Researcher: The target is a bacterial plasmid maintenance system killer protein, and its site is a mostly helical surface with charged and hydrophobic patches. The binder is a 64-residue minibinder.

Target sequence: MIKTFADRRTADIFAGKPVRKGFPGDIIDVARRKLDMLDSVTTLESLKLPPSNRLHLLKGDRKGQHAIWINSQWPLCFVWRDADAYDVEIVDYH

Starting binder: RMKTEDEIQREFSEQVSYYRRLLALLRAAGDSEANRRMIAKIERKKKRAPRGWFAALEKLLAAQ

Co-folded model of the target and the binder:
Amino acid sequence: MIKTFADRRTADIFAGKPVRKGFPGDIIDVARRKLDMLDSVTTLESLKLPPSNRLHLLKGDRKGQHAIWINSQWPLCFVWRDADAYDVEIVDYH
Amino acid sequence: RMKTEDEIQREFSEQVSYYRRLLALLRAAGDSEANRRMIAKIERKKKRAPRGWFAALEKLLAAQ
């Protein structure tokens, strides 16, 4: 289950609130579907399906975080602990 | 005909979003035995929803 967000834009997308800037409008629906998936699974392994999620561990400044793809330019980053996701954030890799 | 990955994910997202909203309304409605029973029922449905989603997704991937 999602417990915390790292930014308000990601939280607003999950809540279905308007997002005024910072994300392409065409990814909002996909982003919300990925967030619903993240909120619903109880194991990190579950996020390996579908393979298009590209579940992976992050390095460097985000060491200890995982990511799944909304697309290759917009990872959804989070810390996984027990059955919960923390510091959930859609990141701009541009 | 077989559902696409996008259709499976959209249907799942709609289902769990509905449960989340219903739980929020029930929790806001006050503390009663009827409300606690309904909350437990909806939480169980929401917890089980990934099983149907994974089954549908595995079937699609096996057909490819």

How do they meet?

Modeller: The structures and outcomes here are all computed rather than measured, so every effect on binding is a prediction. Binder helix 1 runs past target Arg33, Asp36 and Met37, with its Arg20 reaching target Asp36 and Asp39. Helix 2 lays Trp53, Phe54 and Leu57 over target Met37, Val41, Leu49 and Pro50.

Researcher: Each candidate makes substitutions in the incumbent, the best binder so far, and is compared with it. What about Pro50Val with Glu58Arg?

Modeller: That candidate ranks far better and becomes the incumbent. In helix 2, the binder's Pro50 rests on target Ser40, whereas valine only grazes it. Residue 58 brushes target Leu49 either way, and binder Trp53 gains target Val41. Replacing proline may steady the helix, but neither substitution can be credited separately.

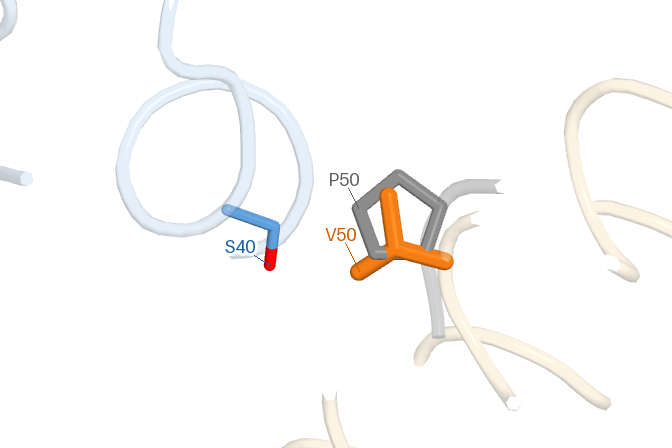
Binder Pro50Val beside target Ser40, with the old side chain gray, the new one orange and target residues blue. Only one of the repeated predictions is pictured each time, with dashes for its possible hydrogen bonds; the description keeps to bonds found in a majority of the models.

Researcher: How do Gln9Phe and Phe54Ser fare together?

Modeller: They rank far worse and are dropped. In helix 1, Phe9 keeps glutamine's contact with target Met37 and trades target Pro50 for Arg33 and Lys34. Phe54 covers target Val41, Ser46 and Leu49, while serine makes no lasting contact. Uncovering that patch is the likelier cause.

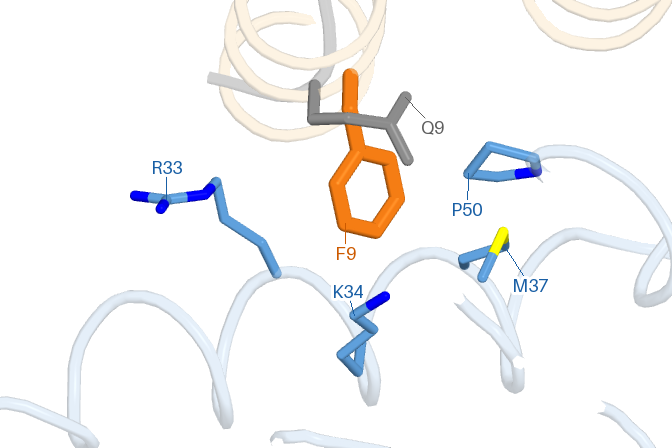
Gln9Phe among target Arg33, Lys34, Met37 and Pro50.

Researcher: And Ser32Thr?

Modeller: The ranking is about the same, so the incumbent stays. This binder residue lies in a loop, where neither small polar side chain steadily engages the target.

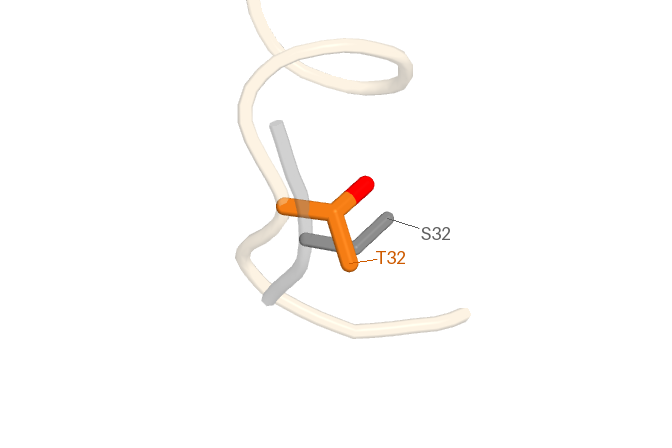
Ser32Thr, with no target residue near enough to draw.

Researcher: What comes of Gln9Ile with Arg10Glu?

Modeller: This pair ranks worse and is set aside. Ile9 adds target Arg33 to glutamine's contacts. Binder Arg10 lies against that same arginine, so glutamate removes a like-charge pairing, yet it only packs there without forming a salt bridge. Trp53 also loses target Val41. These changes offer no clear explanation.

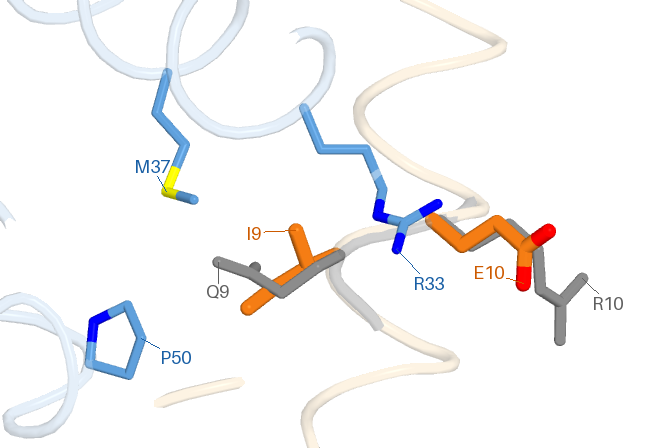
Gln9Ile and Arg10Glu near target Arg33, Met37 and Pro50.

Researcher: What does Arg20Glu do?

Modeller: It ranks far worse, and arginine stays. Arg20 leans on target Phe14 and forms salt bridges with Asp36 and Asp39. With glutamate, the binder cannot be placed reliably on the target. An acid facing those aspartates probably turns attraction into repulsion.

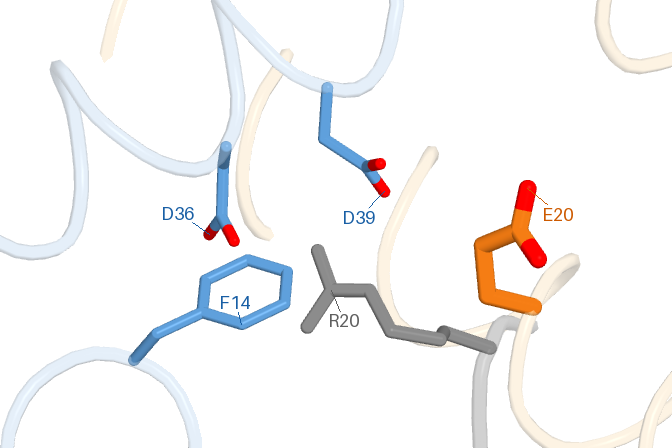
Arg20Glu with target Phe14, Asp36 and Asp39.

Researcher: Suppose Ser13Asn is combined with Arg58Ile.

Modeller: The incumbent holds, as this candidate ranks far worse. Ser13, in helix 1, hydrogen bonds to target Asp36, whereas asparagine bonds to target Arg33. Ile58 settles against target Leu49. The whole binder shifts, and its Glu5 lets go of target Pro50 and Ser52. The larger residue at 13 may be displacing the helix, though this pair cannot establish that.

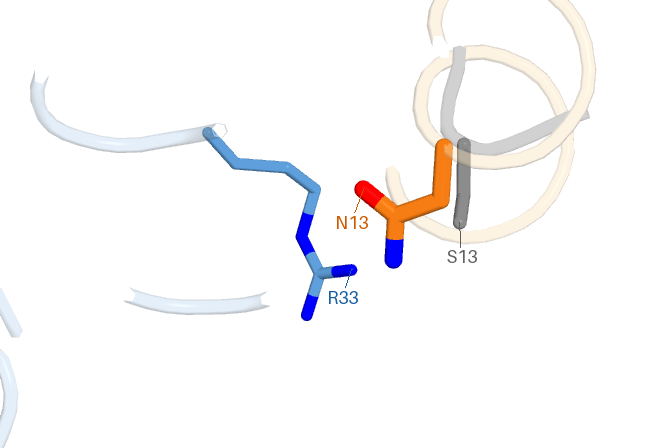
Ser13Asn beside target Arg33, with the old binder overlaid on the new pose.

Researcher: What about Val50Lys and Lys59Arg?

Modeller: Together they rank far worse, so neither is kept. Lys50 engages target Ser40 more closely than valine does and hydrogen bonds to its backbone, but Phe54 loses target Val41. Residue 59, also in helix 2, has no stable contact in either form. A long, charged side chain at 50 may disturb the hydrophobic packing nearby.

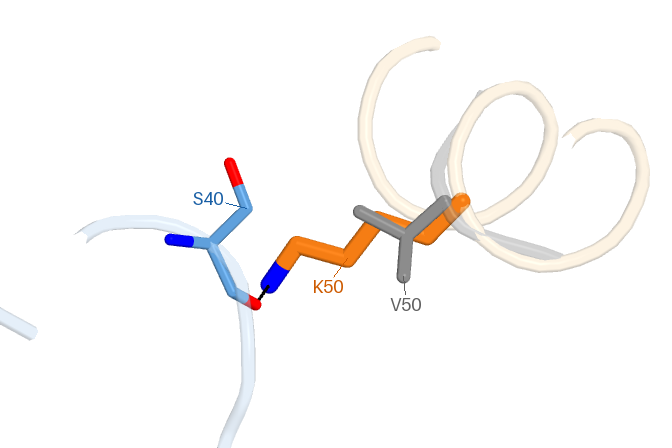
Val50Lys next to target Ser40.

Researcher: How does Gln9Met compare?

Modeller: It ranks roughly level, and glutamine remains. Methionine keeps target Met37 and exchanges target Pro50 for Arg33. Binder Phe12 picks up target Met37 while Trp53 gives up target Val41, so the gains and losses may cancel.

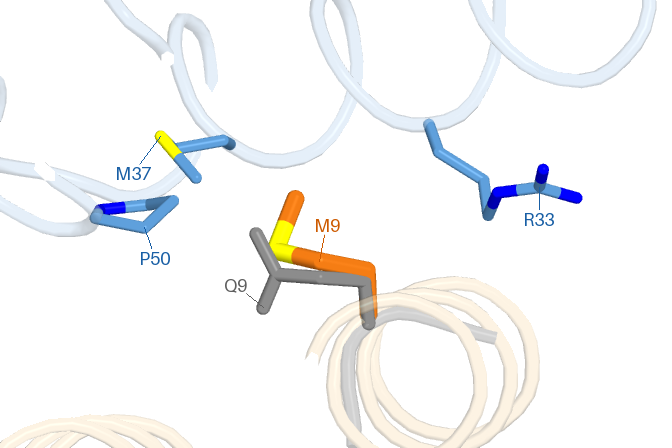
Gln9Met with target Arg33, Met37 and Pro50.

Researcher: And Ser13Asn by itself?

Modeller: Alone it ranks far worse and is discarded. Asparagine still touches target Arg33 but loses serine's packing and hydrogen bond with target Asp36. Binder Arg20 also loses its salt bridge to target Asp39. This suggests a tight spot suited to a small hydroxyl, and it could account for the earlier result with Arg58Ile.

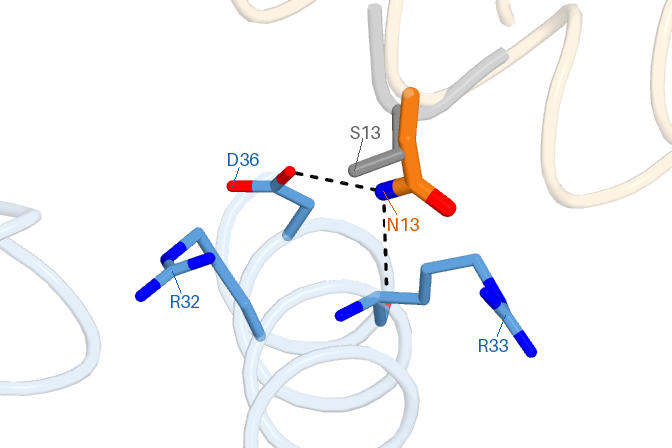
Ser13Asn near target Arg32, Arg33 and Asp36.

Researcher: Where does Glu5Leu land?

Modeller: It ranks worse, leaving the incumbent in place. Near the start of helix 1, leucine lies against target Pro50 as glutamate does, but its side chain cannot hydrogen bond to target Ser52. Binder Trp53 and Phe54 also lose some packing. The polar tip probably helps secure this end of the interface.

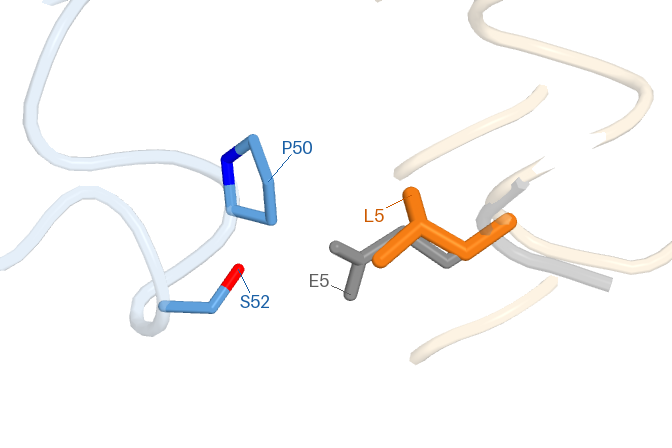
Glu5Leu beside target Pro50 and Ser52.

Researcher: What happens with Trp53Tyr?

Modeller: Tyrosine ranks better, giving a new incumbent. Tryptophan touches target Met37 and Val41, and the smaller ring keeps only Met37. Meanwhile binder Phe12 reaches target Met37, and Arg58 closes onto target Leu49. The reduced bulk may let these neighbours settle.

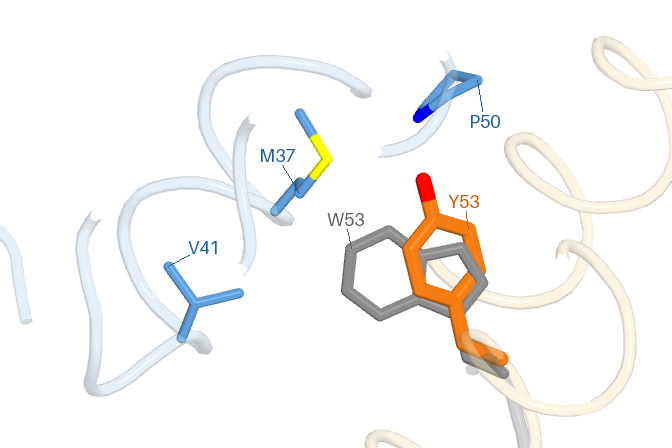
Trp53Tyr among target Met37, Val41 and Pro50.

Researcher: How about Arg20Gln with Arg58Ile?

Modeller: That combination ranks worse and goes no further. In this incumbent, Arg20 contacts target Phe14 and pairs with Asp36, while neutral glutamine merely skims target Asp39. Ile58 sits more loosely on target Leu49 than arginine does. Either could matter, but a need for positive charge at 20 would also fit Arg20Glu.

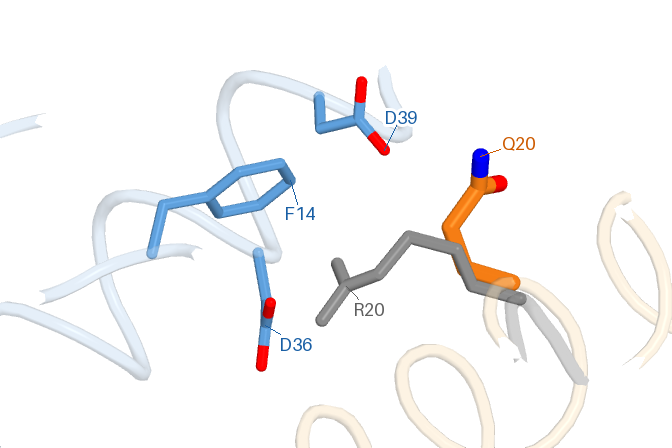
Arg20Gln with target Phe14, Asp36 and Asp39.

Researcher: And Phe12Val plus Phe54Asn?

Modeller: The candidate ranks worse, so both phenylalanines stay. In helix 1, Val12 retains target Met37 but loses Ser40. Asn54 retains target Leu49 but loses Val41 and Ser46. The smaller side chains cover less of the target, a plausible cause, although their shares cannot be separated.

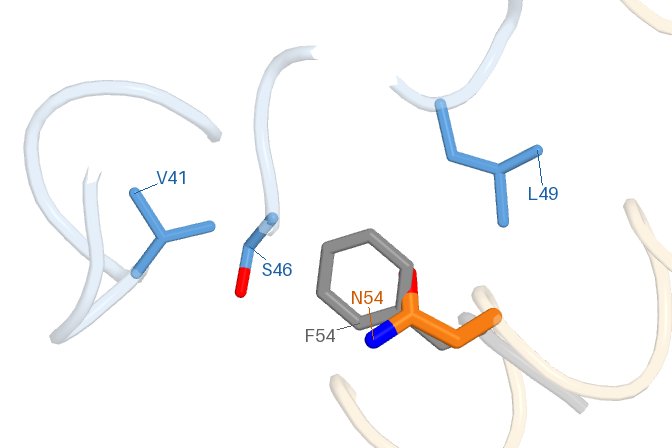
Phe54Asn near target Val41, Ser46 and Leu49.

Researcher: What follows from Gln15Lys with Tyr53Trp?

Modeller: This one ranks better and takes over as incumbent. The restored tryptophan adds target Asp36 to tyrosine's contact with Met37. Binder Phe54 gains target Met37, while Phe12 leaves target Met37 and Ser40. Residue 15, in helix 1, has no persistent contact before or after. Lys15 is nevertheless the only difference from the earlier tryptophan incumbent, which tyrosine outranks. That points to an indirect benefit from lysine, which the contacts do not explain.

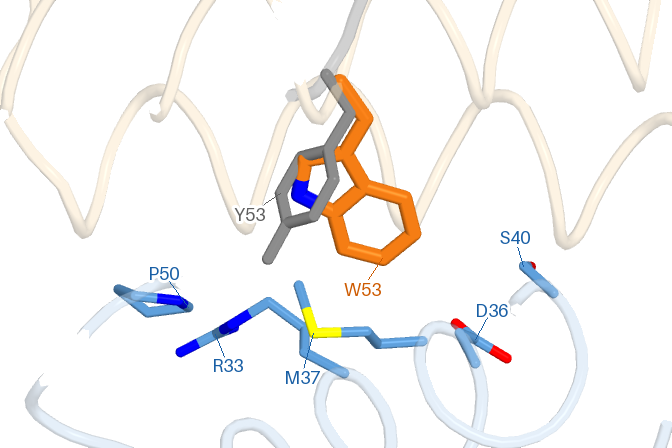
Tyr53Trp among target Arg33, Asp36, Met37, Ser40 and Pro50.

Researcher: How does Gln9Met do alongside Leu57Met?

Modeller: The pair ranks far worse and is not retained. Met9 firms up glutamine's faint contact with target Met37. Leu57 spans target Leu49 and Pro50, but methionine holds only the proline. Since Gln9Met alone is neutral in an earlier incumbent, the loss of leucine's branched shape is the likelier problem.

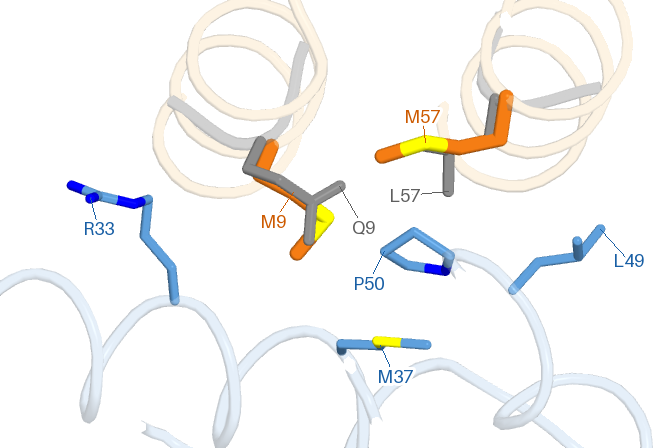
Leu57Met and Gln9Met with target Arg33, Met37, Leu49 and Pro50.

Researcher: What about Leu57Pro?

Modeller: Proline ranks far worse, and leucine stays. It keeps target Leu49 but loses target Pro50. In the other helix, Glu5 loses its bond to target Ser52, and Ser13 and Val16 stop packing against target Asp36. Proline lacks a backbone amide hydrogen and may distort helix 2 enough to unsettle helix 1.

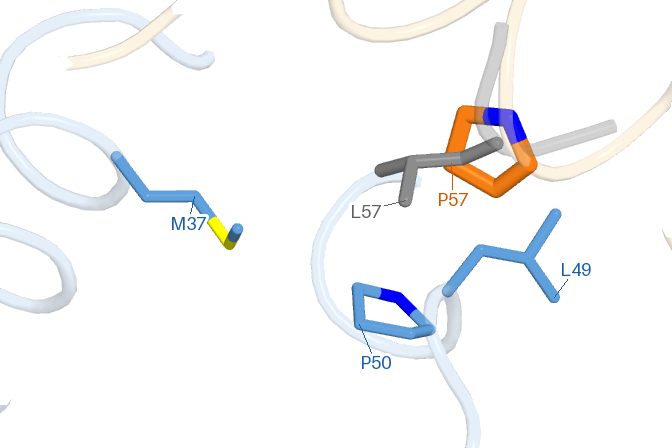
Leu57Pro near target Met37, Leu49 and Pro50.

Researcher: And Asp6Glu with Phe54Ser?

Modeller: These rank far worse, so the incumbent stands. In helix 1, either acid at 6 forms a salt bridge with target Arg33. Ser54 hardly reaches target Leu49, whereas phenylalanine covers it along with Met37, Val41 and Ser46. Both candidates containing Phe54Ser fall sharply, which implicates the missing ring.

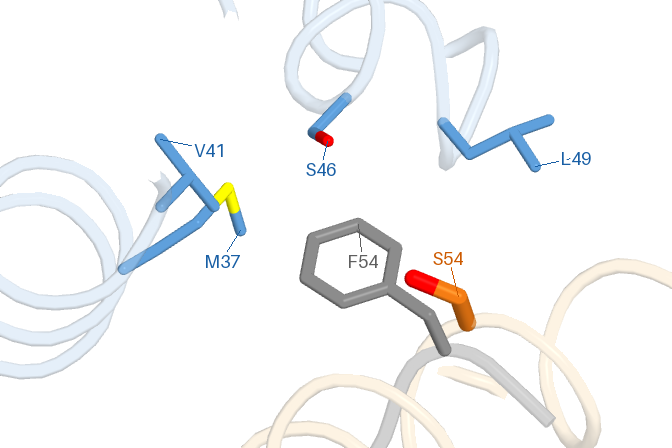
Phe54Ser with target Met37, Val41, Ser46 and Leu49.

Researcher: What does Gln9Asp change?

Modeller: It ranks about even and is not adopted. Glutamine here only brushes target Arg33, Met37 and Pro50, and aspartate is similarly loose against Arg33 and Met37, with no salt bridge. The position appears to contribute little.

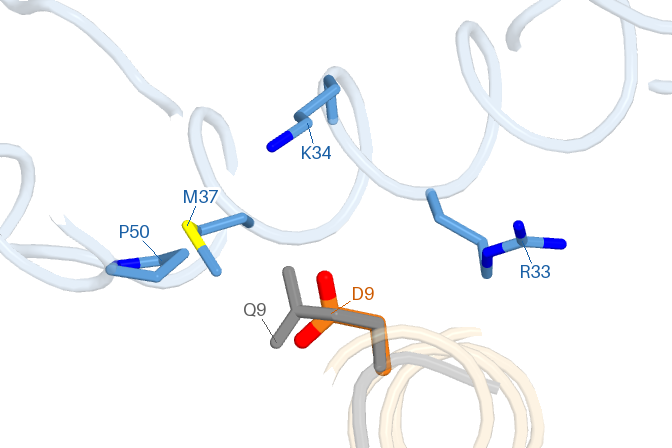
Gln9Asp among target Arg33, Lys34, Met37 and Pro50.

Researcher: Which design is best overall?

Modeller: The incumbent carrying Gln15Lys, Pro50Val and Glu58Arg, with its original Trp53 restored. It ranks far better than the start, and its interface is predicted with confidence.

Final binder: RMKTEDEIQREFSEKVSYYRRLLALLRAAGDSEANRRMIAKIERKKKRAVRGWFAALRKLLAAQ

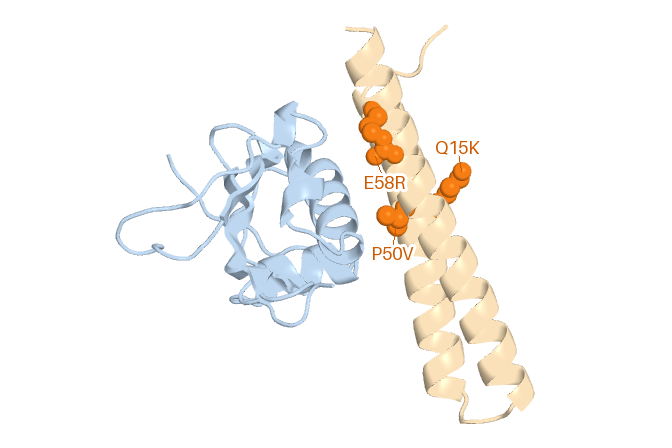
The whole final complex, with the target pale blue, the binder pale orange and side chains that differ from the start as orange spheres.

Researcher: So what does this target want from a binder?

Modeller: The predictions favor polar anchors on helix 1: a positive Arg20 facing target Asp36 and Asp39, a small Ser13 bonding to Asp36, and Glu5 bonding to target Ser52. An acid at binder position 6 also pairs with target Arg33.

On helix 2 they favor hydrophobic cover for target Met37, Val41, Leu49 and Pro50, supplied by an aromatic residue at 53, phenylalanine at 54 and leucine at 57. Binder Val50 and Arg58 are favored as a pair, and Lys15 seems to help without direct contact. Binder position 9 tolerates methionine or aspartate, and 32 tolerates threonine.

They disfavor an acid at binder position 20, asparagine at 13, leucine at 5 and proline at 57. Paired substitutions also argue, less directly, against glutamine at 20, lysine at 50, small polar residues at 54 and methionine at 57.